The target was a bacterial SDR family NAD(P)-dependent oxidoreductase, possibly a single domain of it.

Target sequence: MDLGLKNKIAVITGGSIGIGYAVAQAFAREGVHLALCARGEERVREVAQTISREYGVKAVGVRADVSKAEDINNFVKEIEKEFGEIDILVNNAGTGSAEKIGSLSNSVGEEKRKQI

Starting nanobody (VHH), numbered sequentially along the chain: QVQLVESGGGVVQAGGSLRLSCAASGSSFSIFAMAWYRQAPGNVRRLVAAINVNSGYTNYEDSVRGRFTISRDNAENTVSLQMNSLKPEDTAIYYCNVRYVPGGSLGEYESWGQGTQVTVSS

Computed backbone of the complex, before any changes:
């Protein structure tokens, strides 16, 4: 089934482990490019690199504590630099980060969102 | 379950070109990514290039970018690696890799080819 997702850009907060990682893999199989954040810098960068290699998509990982506005601001700058606008936000880590990240959206933006 | 047949390896002088090909066969599977890896003697197997079957997006190891091109034939489950401007450092066993989902399964699977030798003489 073609879900119309290929080459879209998804942002996933908390994407280095657990459900966030599983969602990242599922998007990558469909050809979705990814920006991931998590508190563990080495892990999130390694996860993004692994996804990029194994699924053949663009994936970047950025350290961020989503409870800290400065970290979210830095993450938004990195997303804008690497991708420009985004298509999908998965707010797996929760909190108010969705508003700042969503400001990069081409359109009314979230196809998938959970409050943690 | 997925069988891979590689071809196109050999010996070539530096500056030359080779084209590797890998055909995937078997029943009831959906490939979502195809790739080439290489392994030089005494080293780990490392990615050379990958292509996502659904998006067509490609990525490359930095040392081959601009010299190698990965491509696939949508109708034939075949991935190719065009290798131009070959250097002695490209000498390795090259392995085809596919990642797929078998029909009726939720799991991801991976298959490797047997490897084909590429030797670049100076």
């Amino acid at each position: 089934m073609d879900l119309g997702l290929k080459n879209k850009i998804a942002v996933i907060t908390g994407g280095s482990i657990g459900i966030g990682y599983a969602v990242a893999q599922a998007f990558a199989r469909e050809g979705v490019h990814l920006a991931l954040c998590a508190r563990g810098e080495e892990r999130v960068r390694e996860v993004a690199q692994t996804i990029s290699r194994e699924y053949g998509v663009k994936a970047v990982g950025v350290r961020a504590d989503v409870s800290k506005a400065e970290d979210i601001n830095n993450f938004v700058k990195e997303i804008e630099k690497e991708f420009g606008e985004i298509d999908i936000l998965v707010n797996n880590a929760g909190t108010g980060s969705a508003e700042k990240i969503g400001s990069l959206s081409n359109s009314v933006g979230e196809e998938k969102r959970k409050q943690i | 379950q997925v069988q891979l047949v590689e071809s196109g390896g050999g010996v070539v002088q530096a500056g030359g070109s080779l084209r590797l090909s890998c055909a995937a066969s078997g029943s009831s599977f959906s490939i979502f990514a195809m790739a080439w890896y290489r392994q030089a003697p005494g080293n780990v197997r490392r990615l050379v290039a990958a292509i996502n079957v659904n998006s067509g997006y490609t990525n490359y190891e930095d040392s081959v970018r601009g010299r190698f091109t990965i491509s696939r034939d949508n109708a034939e489950n075949t991935v190719s690696l065009q290798m131009n401007s070959l250097k002695p450092e490209d000498t390795a066993i090259y392995y085809c890799n596919v990642r797929y989902v078998p029909g009726g399964s939720l799991g991801e699977y991976e298959s490797w080819g047997q490897g084909t030798q590429v030797t670049v003489s100076s």

Structures were computed rather than measured, as was every judgment of whether a mutation strengthened, weakened or preserved binding.

The first design, R99Y, was flagged for a large drop in predicted affinity. In the starting nanobody, R99 of CDR3 lay against target E54 and formed a salt bridge with it. Tyrosine carries no positive charge to pair with that carboxylate, which may explain why the variant could not be placed reliably on the target. The starting sequence remained the baseline.

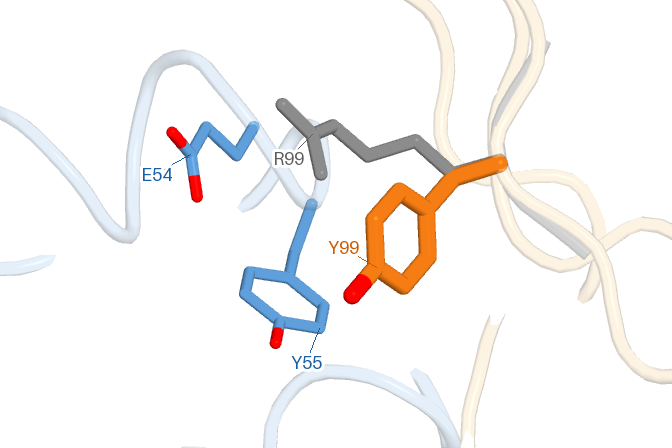
R99Y laid onto the baseline pose near target E54 and Y55, with the old side chain in gray, the new one in orange and target residues in blue. Each close-up shows one of several predicted models, with close polar atoms joined by dashes; only those that persist from model to model count as bonds in the text.

Under F32L and E108Q, predicted affinity for the target fell sharply. Binder F32 in CDR1 and E108 in CDR3 had both rested against target R29 and Y55, with E108 adding a salt bridge to the arginine and a hydrogen bond to the tyrosine. No dependable binding mode emerged. An aromatic ring and a negative charge were lost together, so their effects could not be separated, and neither mutation was kept.

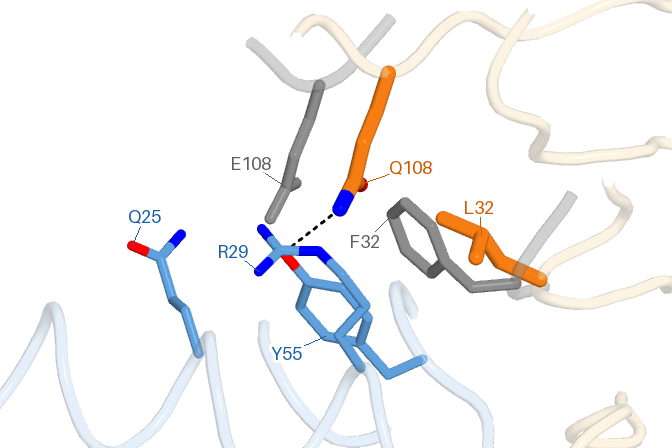
F32L and E108Q with target Q25, R29 and Y55.

In the N54K and Y57W variant, predicted recognition of the target improved over the baseline. Both positions lie in CDR2. Binder N54 had touched target E30 and hydrogen-bonded to the backbone of target R29; lysine gave up that bond but formed a salt bridge with E30. Tryptophan kept the tyrosine's contacts with target H33, V57 and K58 and also reached G56, while binder N59 lost its hydrogen bond to the backbone of target S52. The new charge pair was a plausible source of the gain, though this design did not isolate it. The double mutant became the baseline.

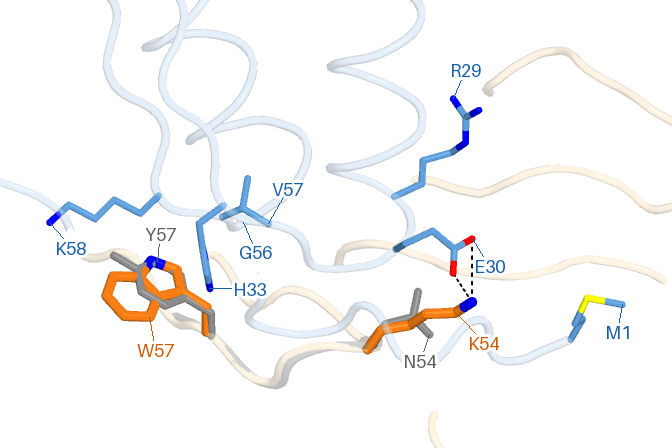
N54K and Y57W with target M1, R29, E30, H33, G56, V57 and K58.

The design carrying A50P and S55R registered about the same predicted affinity as the baseline. In CDR2, A50 had only grazed target R53 and G56, whereas proline settled against G56. Binder S55 had touched target G31 and hydrogen-bonded through its own backbone to target N7. Arginine lay along target N7, G31 and H33, bonding to H33 and to the backbones of N7, K8 and G31, and binder K54 gained a bond to the backbone of target M1. The contacts did not explain why this richer network brought no benefit, and the baseline was retained.

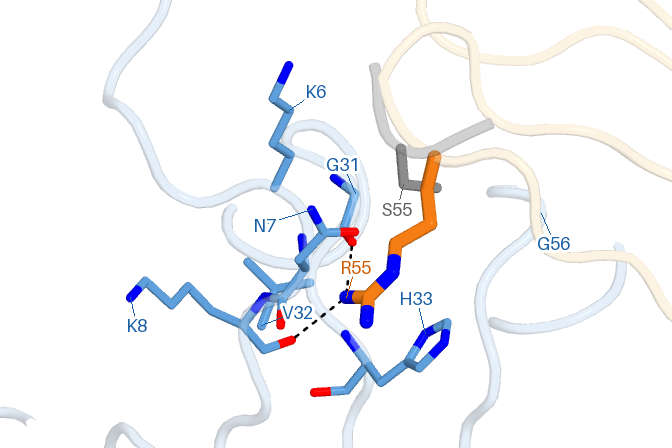
S55R with target residues including N7, K8, G31 and H33.

Under F32S and W57F, modelled affinity dropped steeply. Serine only brushed target R29 and no longer reached target Y55, both of which binder F32 had covered. Phenylalanine at position 57 still met target H33, V57 and K58, but not G56. New hydrogen bonds from binder N59 to target S52, and a contact between binder R99 and target Y55, did not compensate. Removing the ring at position 32 appeared the greater disruption, although either mutation could have contributed. Both were discarded.

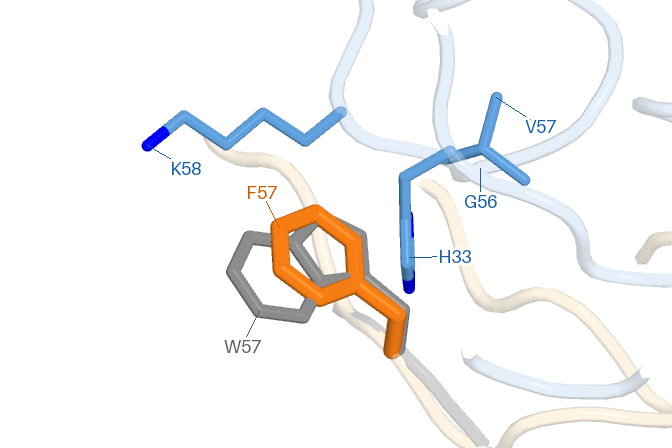
W57F with target H33, G56, V57 and K58.

In the R99I variant, predicted recognition was far poorer than in the baseline. Isoleucine is short, branched and uncharged, and cannot reproduce the salt bridge from binder R99 to target E54. As with tyrosine, no credible complex was obtained, suggesting that hydrophobic bulk was no substitute for the charge and reach of arginine. R99 was kept.

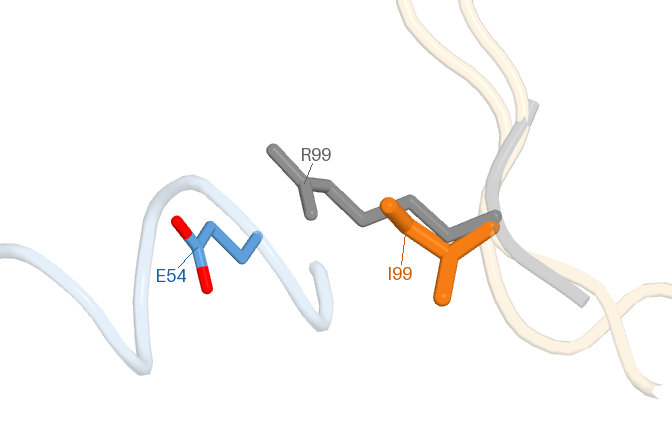
R99I laid onto the baseline pose beside target E54.

The combination of N52R and K54R was flagged for a large loss of computed affinity. Binder N52 in CDR2 had hydrogen-bonded to the backbones of target A28 and Y55 while sitting against G56 and V57. A long arginine probably fitted poorly where a small amide had approached the main chain so closely. K54R preserved the positive charge facing target E30, but its own effect was unresolved, and the variant had no reliable bound structure. The baseline stood.

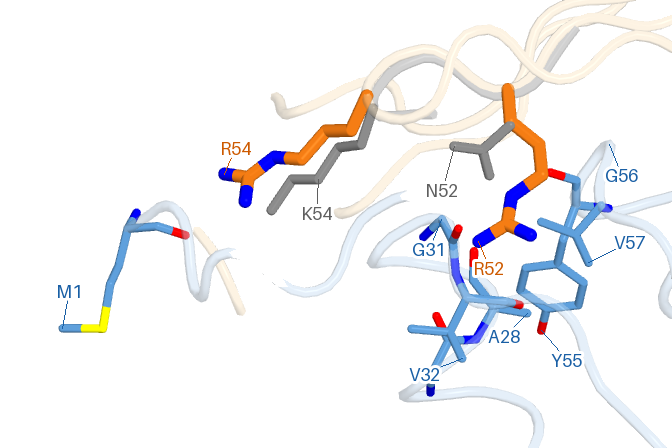
N52R and K54R laid onto the baseline pose, with target residues including M1, A28, Y55, G56 and V57.

Under I51V and V101Y, predicted affinity went down substantially. Position 51 in CDR2 made only marginal contact with target G56, whether it held isoleucine or valine. In CDR3, V101 had scarcely reached target R29, whereas tyrosine lay against it and formed a hydrogen bond. These contacts did not account for the decline, and neither mutation was carried forward.

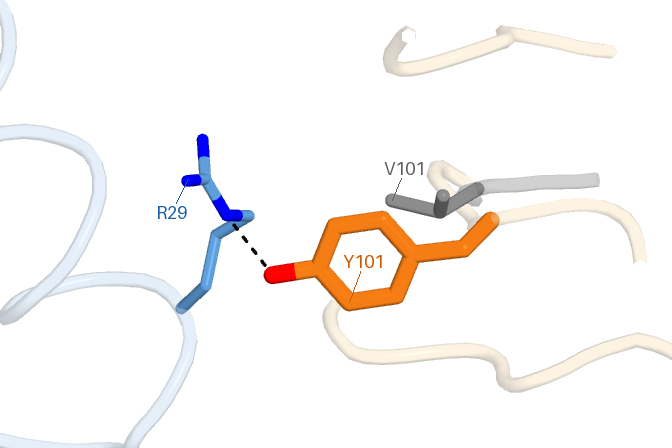
V101Y with target R29.

In the F32M variant, modelled recognition was much weaker than in the baseline. The ring of binder F32 had contacted target R29 and Y55, and with methionine the complex could not be modelled with confidence. Methionine is hydrophobic but flexible, and it lacks the flat aromatic face that can suit arginine and tyrosine neighbours. The mutation was rejected.

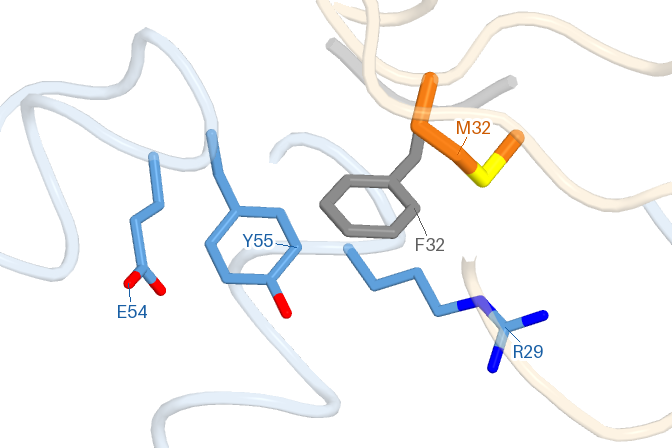
F32M with target R29, E54 and Y55.

F32L on its own registered a large fall in predicted affinity. No trustworthy pose replaced the one in which binder F32 met target R29 and Y55, again suggesting that an aliphatic side chain could not stand in for the ring. Leucine might therefore have sufficed to cause the earlier loss alongside E108Q, which left the effect of E108Q unknown. The baseline was unchanged.

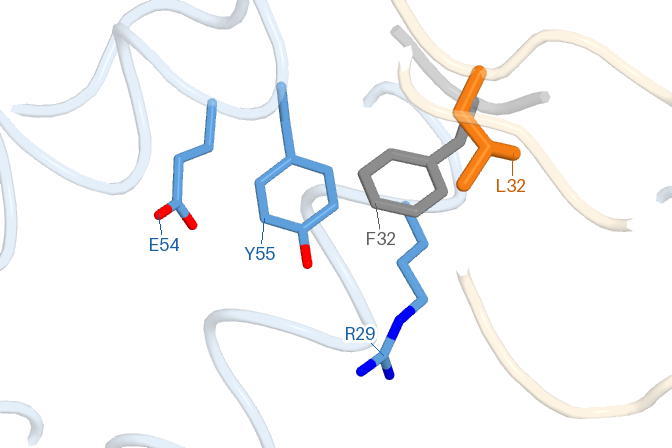
F32L with target R29, E54 and Y55.

Under W57Y, predicted affinity for the target went up. Restoring the original tyrosine gave up the contact with target G56 but preserved those with H33, V57 and K58. Nearby, binder K54 gained a hydrogen bond to the backbone of target M1, and binder N59 bonded to the backbones of target S52 and V57. The smaller ring may have let CDR2 settle more favorably. This design became the baseline, and it pointed to N54K as the source of the earlier gain.

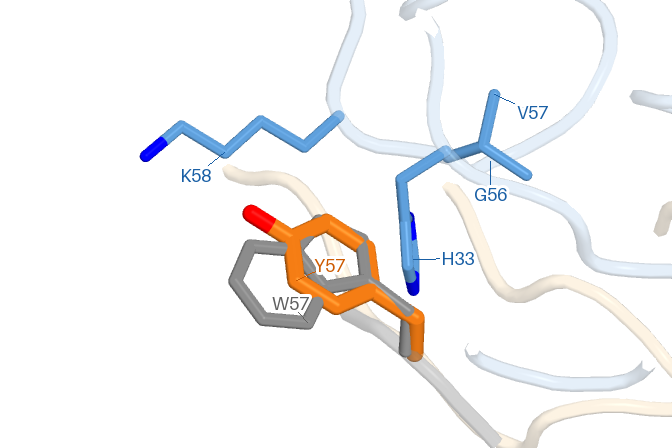
W57Y with target H33, G56, V57 and K58.

In the F32M variant of this new baseline, predicted recognition was far poorer. This time a bound structure was obtained, in which methionine retained the contact with target R29 but lost the one with Y55. Binder R99 came into contact with target Y55, while binder K54 lost its bond to the backbone of target M1. The result supported the inference that position 32 needed to span both R29 and Y55 of the target, and F32 stayed.

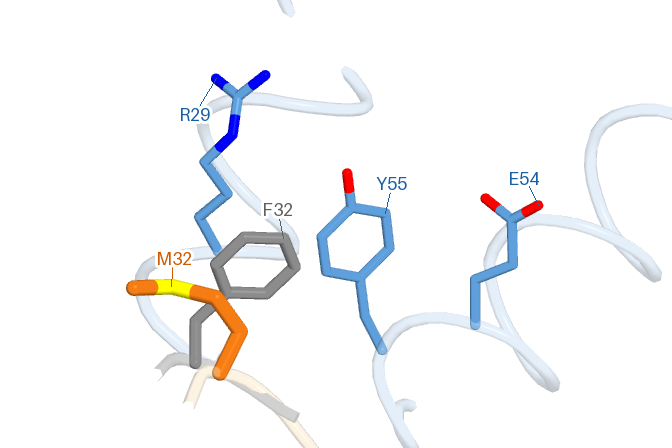
F32M in the binder carrying Y57, with target R29, E54 and Y55.

F32T was flagged for a steep decline in expected affinity. Threonine is small, polar and branched, and was unlikely to cover target R29 and Y55 as phenylalanine had. The variant yielded no convincing binding mode and was set aside.

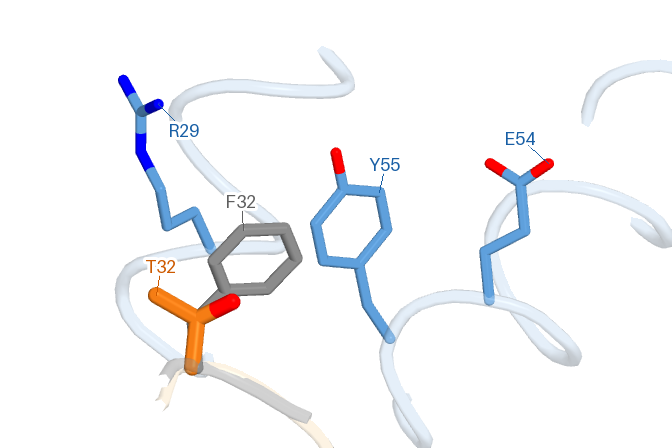
F32T with target R29, E54 and Y55.

Under R99H and E108L, computed affinity fell far below that of the baseline. These CDR3 positions had supplied salt bridges to target E54 and R29, respectively, and binder E108 had also hydrogen-bonded to target Y55. Histidine is shorter than arginine and mostly neutral, and the leucine side chain offers neither charge nor hydrogen bonding. The binder's placement became uncertain, plausibly because charge complementarity was lost, though the share of each mutation was unknown. Neither was retained.

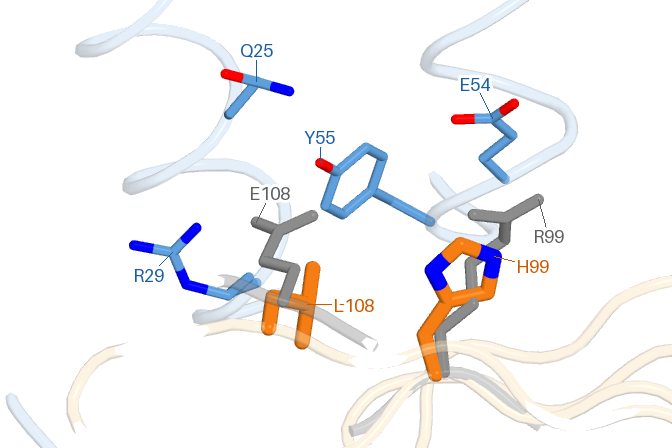
R99H and E108L laid onto the baseline pose, with target Q25, R29, E54 and Y55.

In the N52Y and R99K variant, predicted recognition was much poorer than in the baseline. A bulky tyrosine was unlikely to reproduce the bonds from binder N52 to the backbones of target A28 and Y55. Lysine kept a positive charge for target E54, but with less reach and a different hydrogen-bonding geometry. No reliable complex was found, and the design did not establish whether lysine alone would be tolerated. Both mutations were dropped.

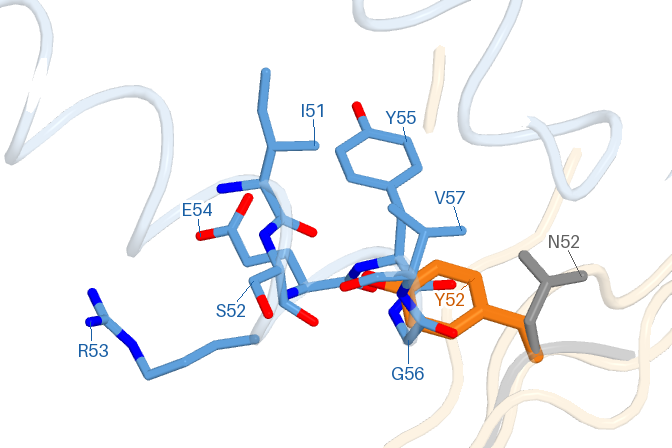
N52Y laid onto the baseline pose, with target residues I51 through V57.

K54I registered a large decrease in modelled affinity. Binder K54 had formed a salt bridge with target E30 and a hydrogen bond to the backbone of target M1. An isoleucine side chain can make neither, and the variant had no well-defined pose, consistent with a polar site that accepted asparagine and preferred lysine. K54 was kept.

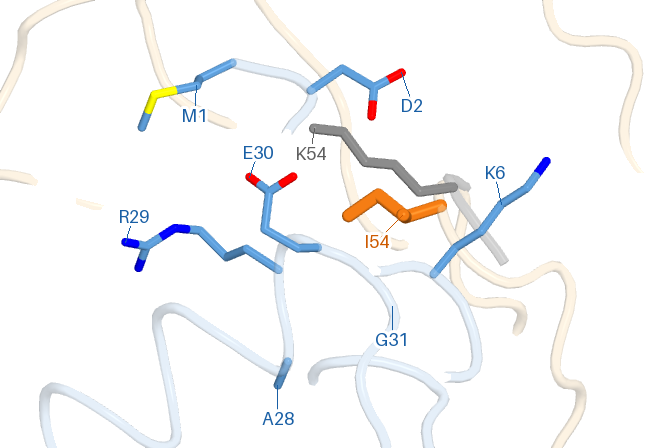
K54I laid onto the baseline pose, with target residues including M1, D2, R29 and E30.

Under A50T and Y57E, predicted affinity went down sharply. Binder A50 had been at the fringe of target R53 and G56, while the ring of binder Y57 had rested on target H33, V57 and K58. Glutamate removed that aromatic surface, and threonine may have crowded its neighbours, but without a dependable structure neither explanation could be confirmed. The baseline was retained.

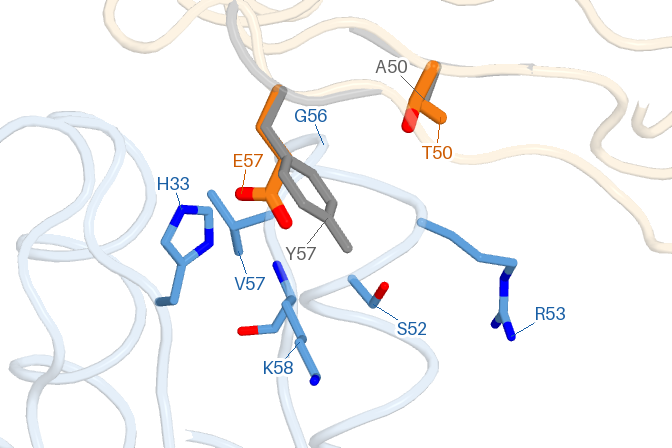
A50T and Y57E laid onto the baseline pose, with target H33, S52, R53, G56, V57 and K58.

The best design overall was the one produced by W57Y, which differed from the starting nanobody only by N54K. Its predicted binding was far better than that of the start, and its interface was modelled with moderate confidence.

Final sequence: QVQLVESGGGVVQAGGSLRLSCAASGSSFSIFAMAWYRQAPGNVRRLVAAINVKSGYTNYEDSVRGRFTISRDNAENTVSLQMNSLKPEDTAIYYCNVRYVPGGSLGEYESWGQGTQVTVSS

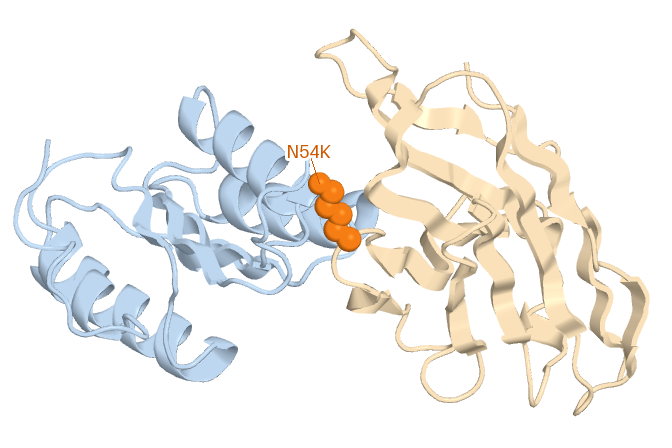
The final complex, with the target in pale blue, the binder in pale orange and the side chain introduced by N54K as orange spheres.

Taken together, the predictions favored a binder that matched the target's exposed charges and covered the neighbouring surface with aromatic rings. The clearest preferences were for lysine at binder position 54, facing target E30, arginine at 99, facing target E54, and phenylalanine at 32, spanning target R29 and Y55. At binder position 57, tyrosine was preferred to tryptophan against target H33, V57 and K58.

The favored binder also kept an acidic E108 against target R29 and Y55 and a compact N52 amide against the target backbone, although these were mutated only in combination. Binder A33, L47 and N59 contributed contacts but were never varied. The predictions argued against nonaromatic replacements at 32 and hydrophobic ones at 54 or 99, and less directly against bulky residues at 52, neutral ones at 108 and glutamate at 57. Added contacts alone were a poor guide, since the designs containing S55R or V101Y made new hydrogen bonds without improving predicted affinity.